# Mutating a minibinder against a DUF4279 domain

This site asks a binder to fit two kinds of surface at once: strands that mix charged and aromatic side chains, and a loop whose lysines and arginines sit among nonpolar residues and backbone hydrogen-bonding groups. The target is a DUF4279 domain-containing protein from Pseudomonadota, possibly one domain of it, and the binder is a helical protein of 71 residues. All structures and outcomes here are model predictions, not measurements.

Target: MSSLSVRTKSVSLTFRGFDLTAEEVVALVGVAASRLGNRGEPVKPGVKTRLTRSYAIFSLDFLNDYELCEMLPALLTHLGGVNHLCQLQSHIQPEFSEIHFDLPVAASDESQEGYLSTTVIADVFQLKASLSFGFF

Starting binder: MTLREALYELFPDDPDAAEELFQLIANSEGDEEEFEELFREYLNASPSGHLDRKSFEALRALREYVRARRQ

A model of the two together, with the target as the first chain:
């Protein structure tokens, strides 16, 4: 229900393209997904287009004054840690793992700088994840 | 590149998906955030399934389309 709230910072981890059901993946991770879907289901109710891959998205939202450098560590801790996730990824065997930041810049009067530490970059690499940013 | 063209490039083997998404955007009175969310849901059905250069080009075309029709 993003239209009912002010757009906030978020970071997500997506596993996409696996043979398990999305519900099985969520059960393995042990934390509720923000969104999930299974191959062959409609993209959304009432449309003809169908998902070509199962997926599960795990995300956290943050207040806009939250430090960029802390966002991914917080998500990874919430999900059980990078080593746990890497073991799960090896079991799940997703075609894609994606880490994505949503960063609202248009509605803020504060400085919009931040950084990712070498530790964070190493975690992204260890997860074999792409890294992407949306600036809103 | 027009929004329609960008969507057809994103779904090269499924033009019906591209057309469906275009028509949903063209025929709805949504804001930019709602259309971006719809776009991201359809990205789950695209060949790559994730954000890449083609998807970013399509997202840019989407934003331009939505902004232009408010004028």
């Amino acid at each position: 229900m993003s239209s009912l709230s002010v757009r906030t910072k978020s970071v997500s981890l997506t596993f996409r393209g696996f043979d398990l059901t999305a519900e099985e993946v969520v059960a393995l991770v042990g934390v509720a997904a923000s969104r999930l879907g299974n191959r062959g289901e409609p993209v959304k109710p009432g449309v003809k287009t169908r998902l070509t891959r199962s997926y599960a998205i795990f995300s956290l939202d943050f207040l806009n004054d939250y430090e960029l450098c802390e966002m991914l560590p917080a998500l990874l801790t919430h999900l059980g840690g990078v080593n746990h996730l890497c073991q799960l990824q090896s079991h799940i065997q997703p075609e894609f793992s994606e880490i994505h930041f949503d960063l609202p810049v248009a509605a803020s009067d504060e400085s919009q700088e931040g950084y990712l530490s070498t530790t964070v970059i190493a975690d992204v690499f260890q997860l074999k994840a792409s890294l992407s940013f949306g600036f809103f | 590149m027009t929004l329609r063209e960008a969507l057809y490039e994103l779904f090269p083997d499924d033009p019906d998906a591209a057309e469906e998404l275009f028509q949903l955007i063209a025929n709805s009175e949504g804001d930019e955030e709602e259309f971006e969310e719809l776009f991201r849901e359809y990205l789950n059905a695209s060949p790559s399934g994730h954000l890449d250069r083609k998807s970013f080009e399509a997202l840019r075309a989407l934003r331009e389309y939505v902004r232009a029709r408010r004028q």

Each design mutates the current lead, initially the starting binder, and is compared with it. Residues belong to the binder unless marked as the target's.

## R40S, Y42H, S46V, S48D

In helix 3, R40 grazes target H100 and Y42 rests against target V43 and T49. In the following loop, S46 hydrogen-bonds through backbone to target R53, and S48 skims target R53 and F96.

The design ranks lower. H42 and V46 keep the old contacts, while S40 and D48 make only marginal ones, leaving no clear explanation.

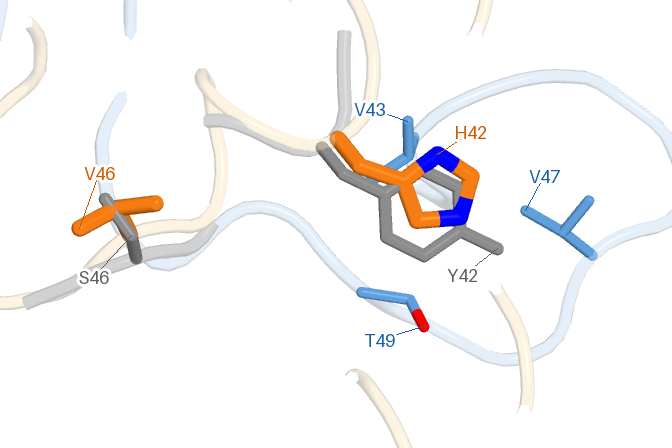
Y42H and S46V near target V43, V47 and T49, with old side chains gray, new ones orange and target residues blue. Dashes in these pictures mark polar contacts in a single prediction; a bond that most other predictions lack is treated as absent in the text.

## A17V, L38G, R40L, L51A

A17 in helix 2 meets target T49, and loop residue L51 meets target H100. L38 and R40 brush target K44 and H100, respectively.

Computed binding drops sharply, and the binder cannot be placed reliably. Glycine may destabilize helix 3, but no mutation is isolated.

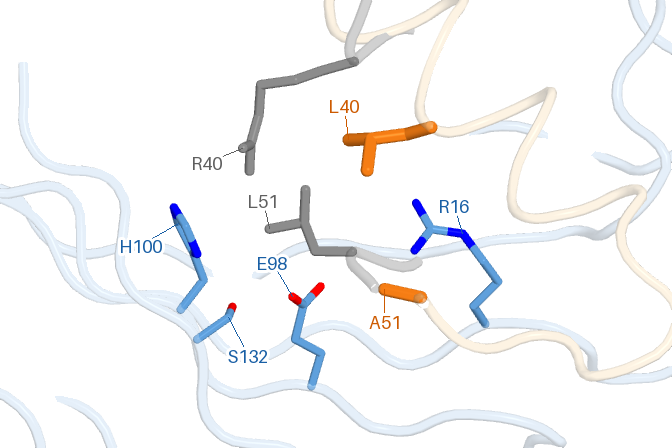
L51A and R40L with target R16, E98, H100 and S132.

## E37A

E37 in helix 3 forms a salt bridge with target R35.

Removing it is predicted to be neutral. A37 has no lasting contact, but E41 takes over the bridge, which probably compensates. The lead stays.

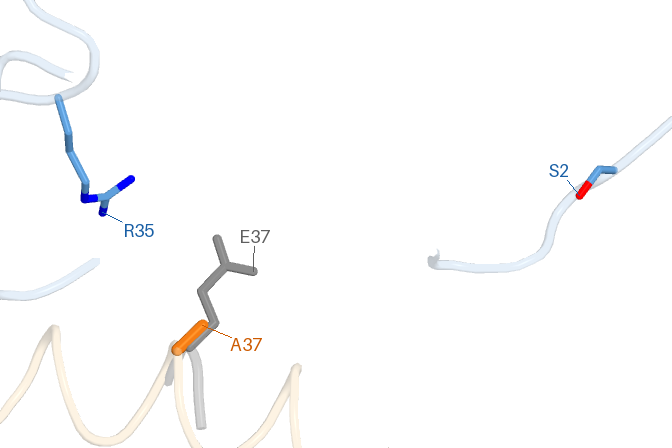
E37A with target S2 and R35.

## E33R, A45L, P47N, L51K

In helix 3, E33 lies against target R7 and A45 lightly meets the target loop around T49. P47 makes a backbone hydrogen bond to target R53, and L51 contacts target H100.

The set is predicted to be strongly deleterious, and the pose shifts. L45 reaches target T49 and T52, and K51 pairs with target E98, but N47 loses the backbone bond and A17 leaves target T49. The new contacts apparently cannot offset the displacement.

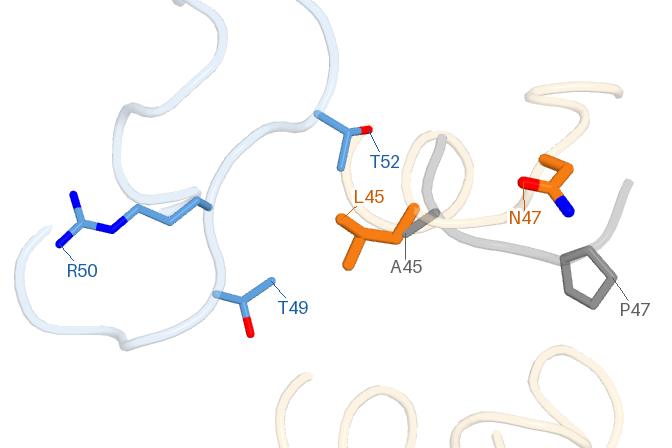
A45L and P47N with target T49, R50 and T52, the old binder superimposed on the new pose.

## E41D

E41 in helix 3 only brushes target R35, V43 and K44.

Computed binding is essentially unchanged, so the lead stands. D41 forms a salt bridge with target R35, perhaps adding little because E37 already offers that arginine a partner.

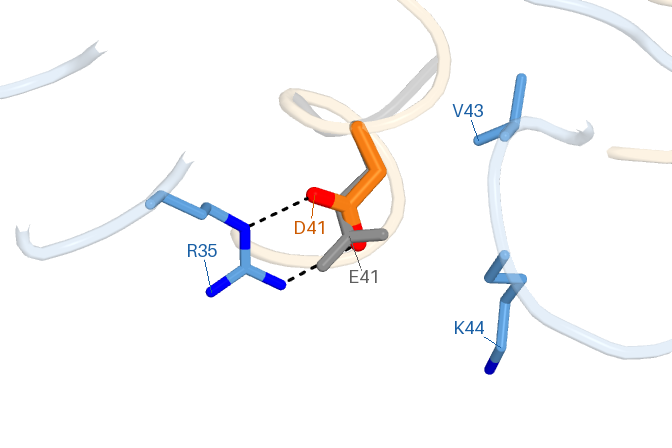
E41D with target R35, V43 and K44.

## E20K

E20 in helix 2 lies along target V47 and K48, hydrogen-bonding to the backbone of target K48 and T49 and to the latter's side chain.

The design ranks far lower, with no dependable binding pose. Lysine cannot accept hydrogen bonds as a carboxylate does, and it brings positive charge toward a basic loop, so an anchor is probably lost.

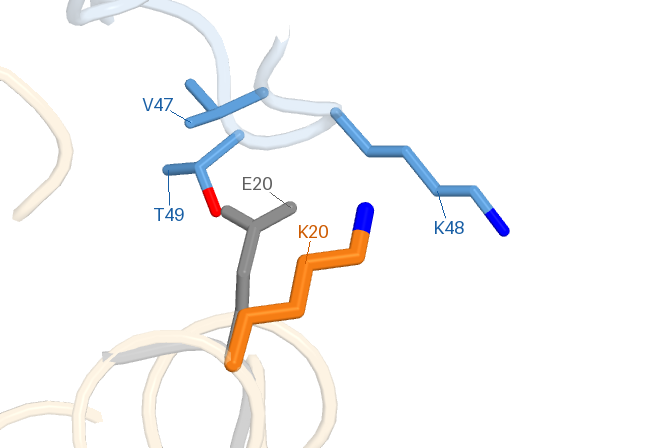
E20K with target V47, K48 and T49, the variant overlaid on the earlier design's pose.

## E20M, Y42F, A45V, L51Y

E20 hydrogen-bonds to the target loop, Y42 sits against target V43 and T49, A45 skims that same loop, and L51 meets target H100.

Computed binding goes down steeply. F42 keeps the ring contacts, V45 reaches target T49 and Y51 adds target E98. However, M20 retains only target V47, and N44 loses target R16 and Y55. The missing hydrogen bonds at position 20 are a plausible, though unisolated, cause.

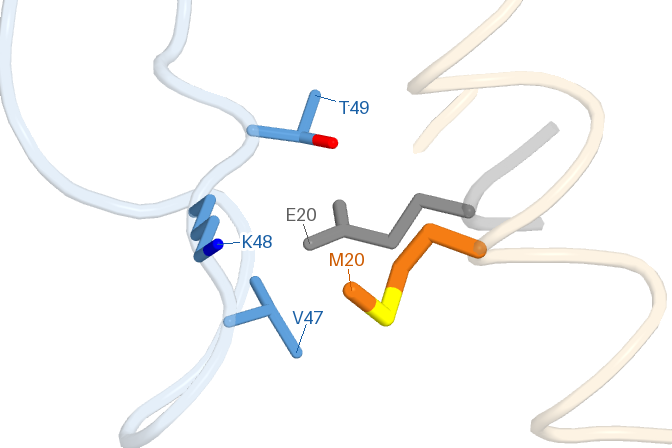
E20M with target V47, K48 and T49.

## E20R, Y42I, S48Q, L51K

E20 and Y42 both engage target T49, S48 grazes target R53 and F96, and L51 touches target H100.

The combination is predicted to be severely deleterious and yields no trustworthy pose. The charge reversal at position 20 echoes E20K and may suffice, though the other mutations could contribute.

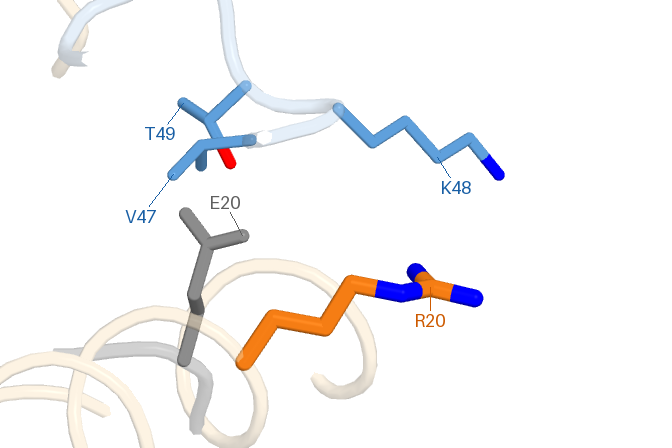
E20R with target V47, K48 and T49.

## N44E

N44 in helix 3 hydrogen-bonds to target R16 and leans on target Y55.

The mutation is predicted to be beneficial, and this design becomes the current lead. E44 keeps target Y55, forms a salt bridge with target R16 and adds a backbone hydrogen bond to target R53. A longer, negative side chain seems well matched to this cluster of arginines.

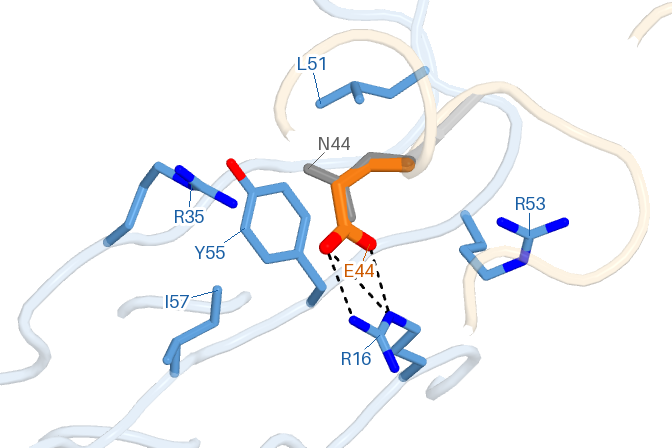
N44E with target R16, R35, L51, R53, Y55 and I57.

## G49P

G49, in the loop after helix 3, makes a backbone hydrogen bond to target R16.

The design ranks about level and is not kept. P49 trades that bond for contact with target R53, which E44 now also bridges, while L51 leaves target H100. Gains and losses appear to cancel.

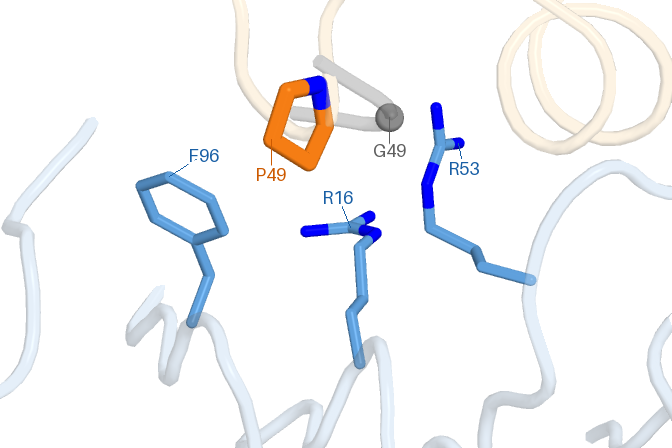
G49P with target R16, R53 and F96.

## D31S, E41I, S46L, G49P

Loop residue D31 has no persistent target contact, and E41 lies against target R35. S46 and G49 make backbone hydrogen bonds to target R53 and R16, respectively.

Computed binding goes up, and all four mutations enter the current lead. I41 covers target R35 and V43, L46 extends backbone bonding to target T52, and P49 nestles against target R16, R53 and F96. S31 stays clear, and L51 loses target H100. Added nonpolar contact may explain the gain. G49P alone is neutral, so the other mutations probably contribute.

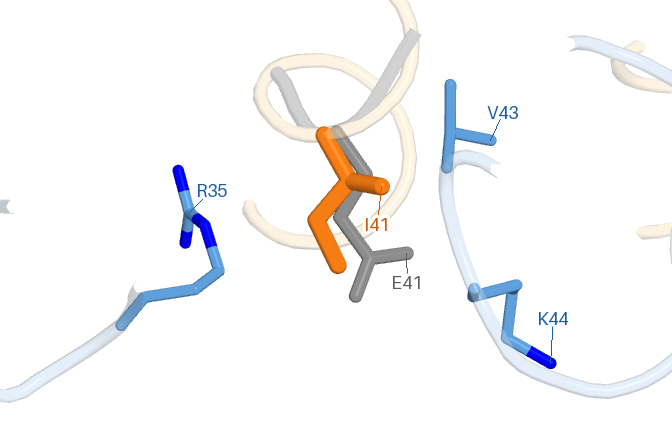
E41I with target R35, V43 and K44.

## R40Y, E44D, P49G, R70N

In the current lead, R40 pairs with target D102. E44 bridges target R16 and R53 and contacts target L51, T52 and Y55. P49 meets target R16, R53 and F96, while R70 in helix 4 is uninvolved.

The set is predicted to be deleterious. Y40 loses the ion pair and G49 keeps only a backbone bond to target R16. The shorter D44 bridges target R16 and R35 but gives up target L51, T52 and R53. Any of these losses could matter.

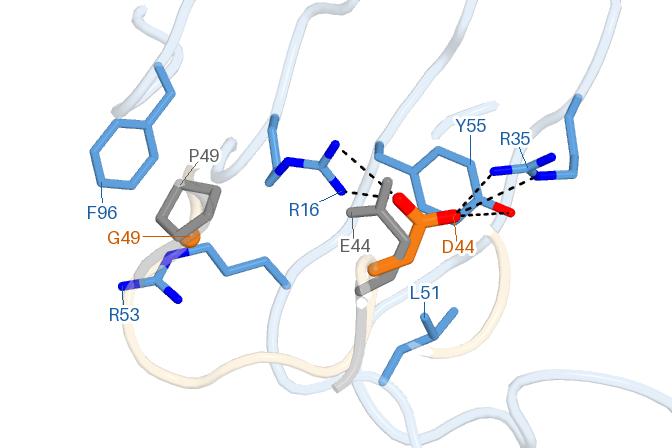
E44D and P49G with target R16, R35, L51, R53, Y55 and F96.

## Y42S

The Y42 ring rests against target V43 and T49.

This design ranks much lower. S42 scarcely reaches target V43, and new contacts elsewhere do not compensate. Since histidine and phenylalanine preserve both contacts, lost ring bulk is the likely cause.

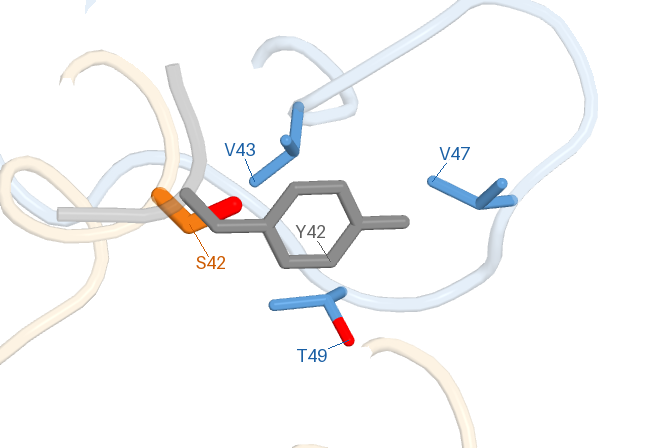
Y42S with target V43, V47 and T49.

## R40K, I41E, L46N, P49G

R40 pairs with target D102, I41 covers target R35 and V43, L46 bonds through backbone to target T52 and R53, and P49 sits against target R16, R53 and F96.

Computed binding goes down. K40 preserves the salt bridge, but E41 loses target V43, N46 loses target T52, and G49 only skims its neighbors. Undoing much of the lead's added contact probably accounts for the decline.

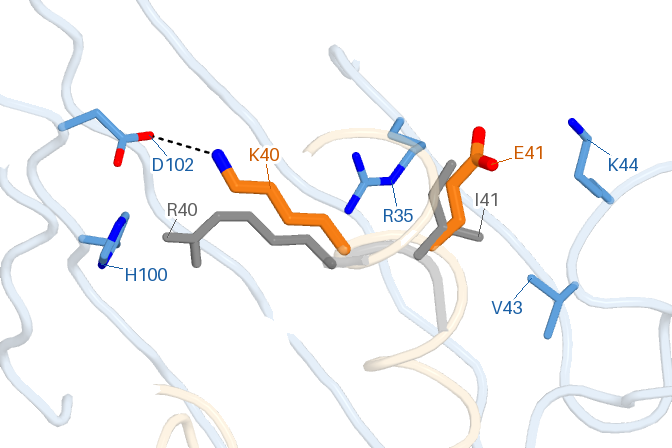
I41E and R40K with target R35, V43, K44, H100 and D102.

## I41W

I41 lies against target R35 and V43.

Tryptophan here is predicted to be deleterious, although it keeps both contacts and adds target K44. The contacts do not explain this; the large ring may simply fit less comfortably.

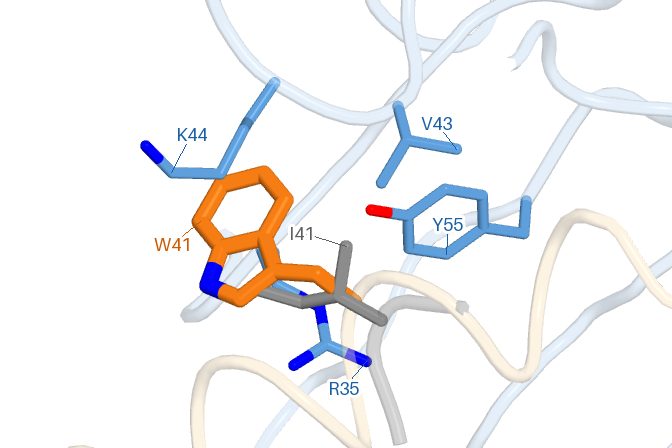
I41W with target R35, V43, K44 and Y55.

## E44R

E44 forms salt bridges with target R16 and R53, beside target L51, T52 and Y55.

The reversal ranks lower. R44 keeps target Y55 but loses the bridges and brings positive charge near target R35. E36 and R40 also lose their salt bridges, suggesting that repulsion unsettles helix 3.

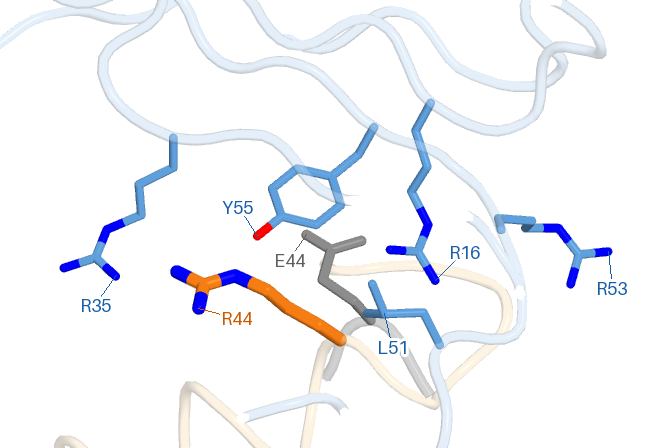
E44R with target R16, R35, L51, R53 and Y55.

## P12A, R40F, I41L, S48T

Loop residue P12 makes no stable target contact, R40 pairs with target D102, I41 touches target R35 and V43, and S48 grazes target R53.

Computed binding falls. F40 cannot form the ion pair, L41 exchanges target V43 for target K44, and E37 loses its bridge to target R35. A12 and T48 change little locally, so positions 40 and 41 are the likelier causes.

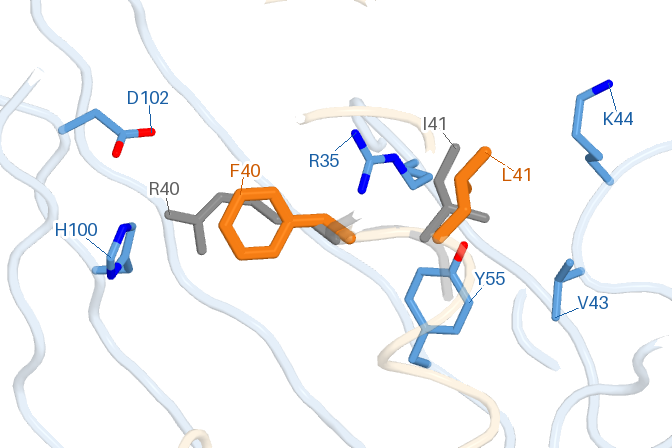
I41L and R40F with target R35, V43, K44, Y55, H100 and D102.

## E33Y, E44D, P49G, R63Y

E33 pairs with target R7, and E44 with target R16 and R53. P49 meets those last two and target F96, while R63 in helix 4 touches target F136.

The design ranks far lower. Y33 keeps contact but no salt bridge, D44 again switches from target R53 to target R35, G49 makes only glancing contacts, and Y63 disengages. R40 also loses target D102. These scattered losses probably add up.

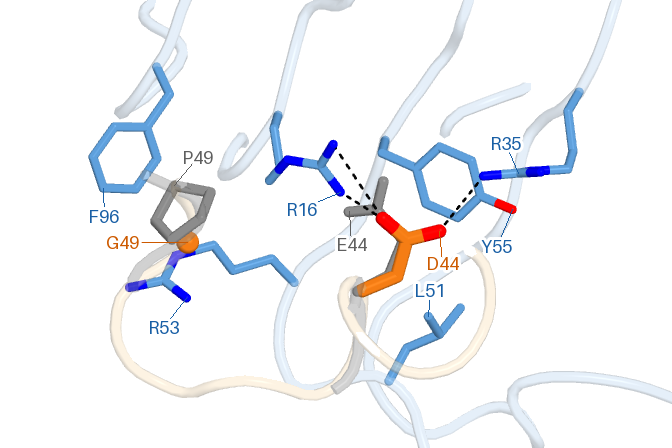
E44D and P49G with target R16, R35, L51, R53, Y55 and F96.

## What the predictions favor

The best design carries D31S, E41I, N44E, S46L and G49P. It ranks far above the start, with a confidently modelled interface.

Final binder: MTLREALYELFPDDPDAAEELFQLIANSEGSEEEFEELFRIYLEALPSPHLDRKSFEALRALREYVRARRQ

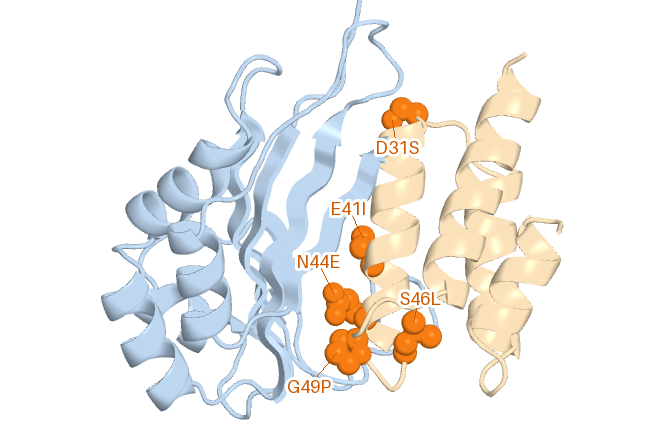
The final complex, with the target pale blue, the binder pale orange and side chains that differ from the start as orange spheres.

The predictions favor glutamate at binder position 20, hydrogen-bonding to the target loop at K48 and T49, and at position 44, between target R16 and R53. They also favor an aromatic ring at 42, against target V43 and T49. Single mutations support all three.

Isoleucine at 41 is preferred to tryptophan. Leucine at 46, proline at 49 and a positive residue at 40 facing target D102 are supported only in combination. Acids at 33, 36 and 37 meet target R7 and R35, although E37 appears dispensable when E41 can substitute.

Avoid positive charge at 20 or 44, a small residue at 42 and excess bulk at 41. Aspartate at 44 appears only in lower-ranking combinations and misses target R53. Extra contacts alone do not ensure better predicted binding.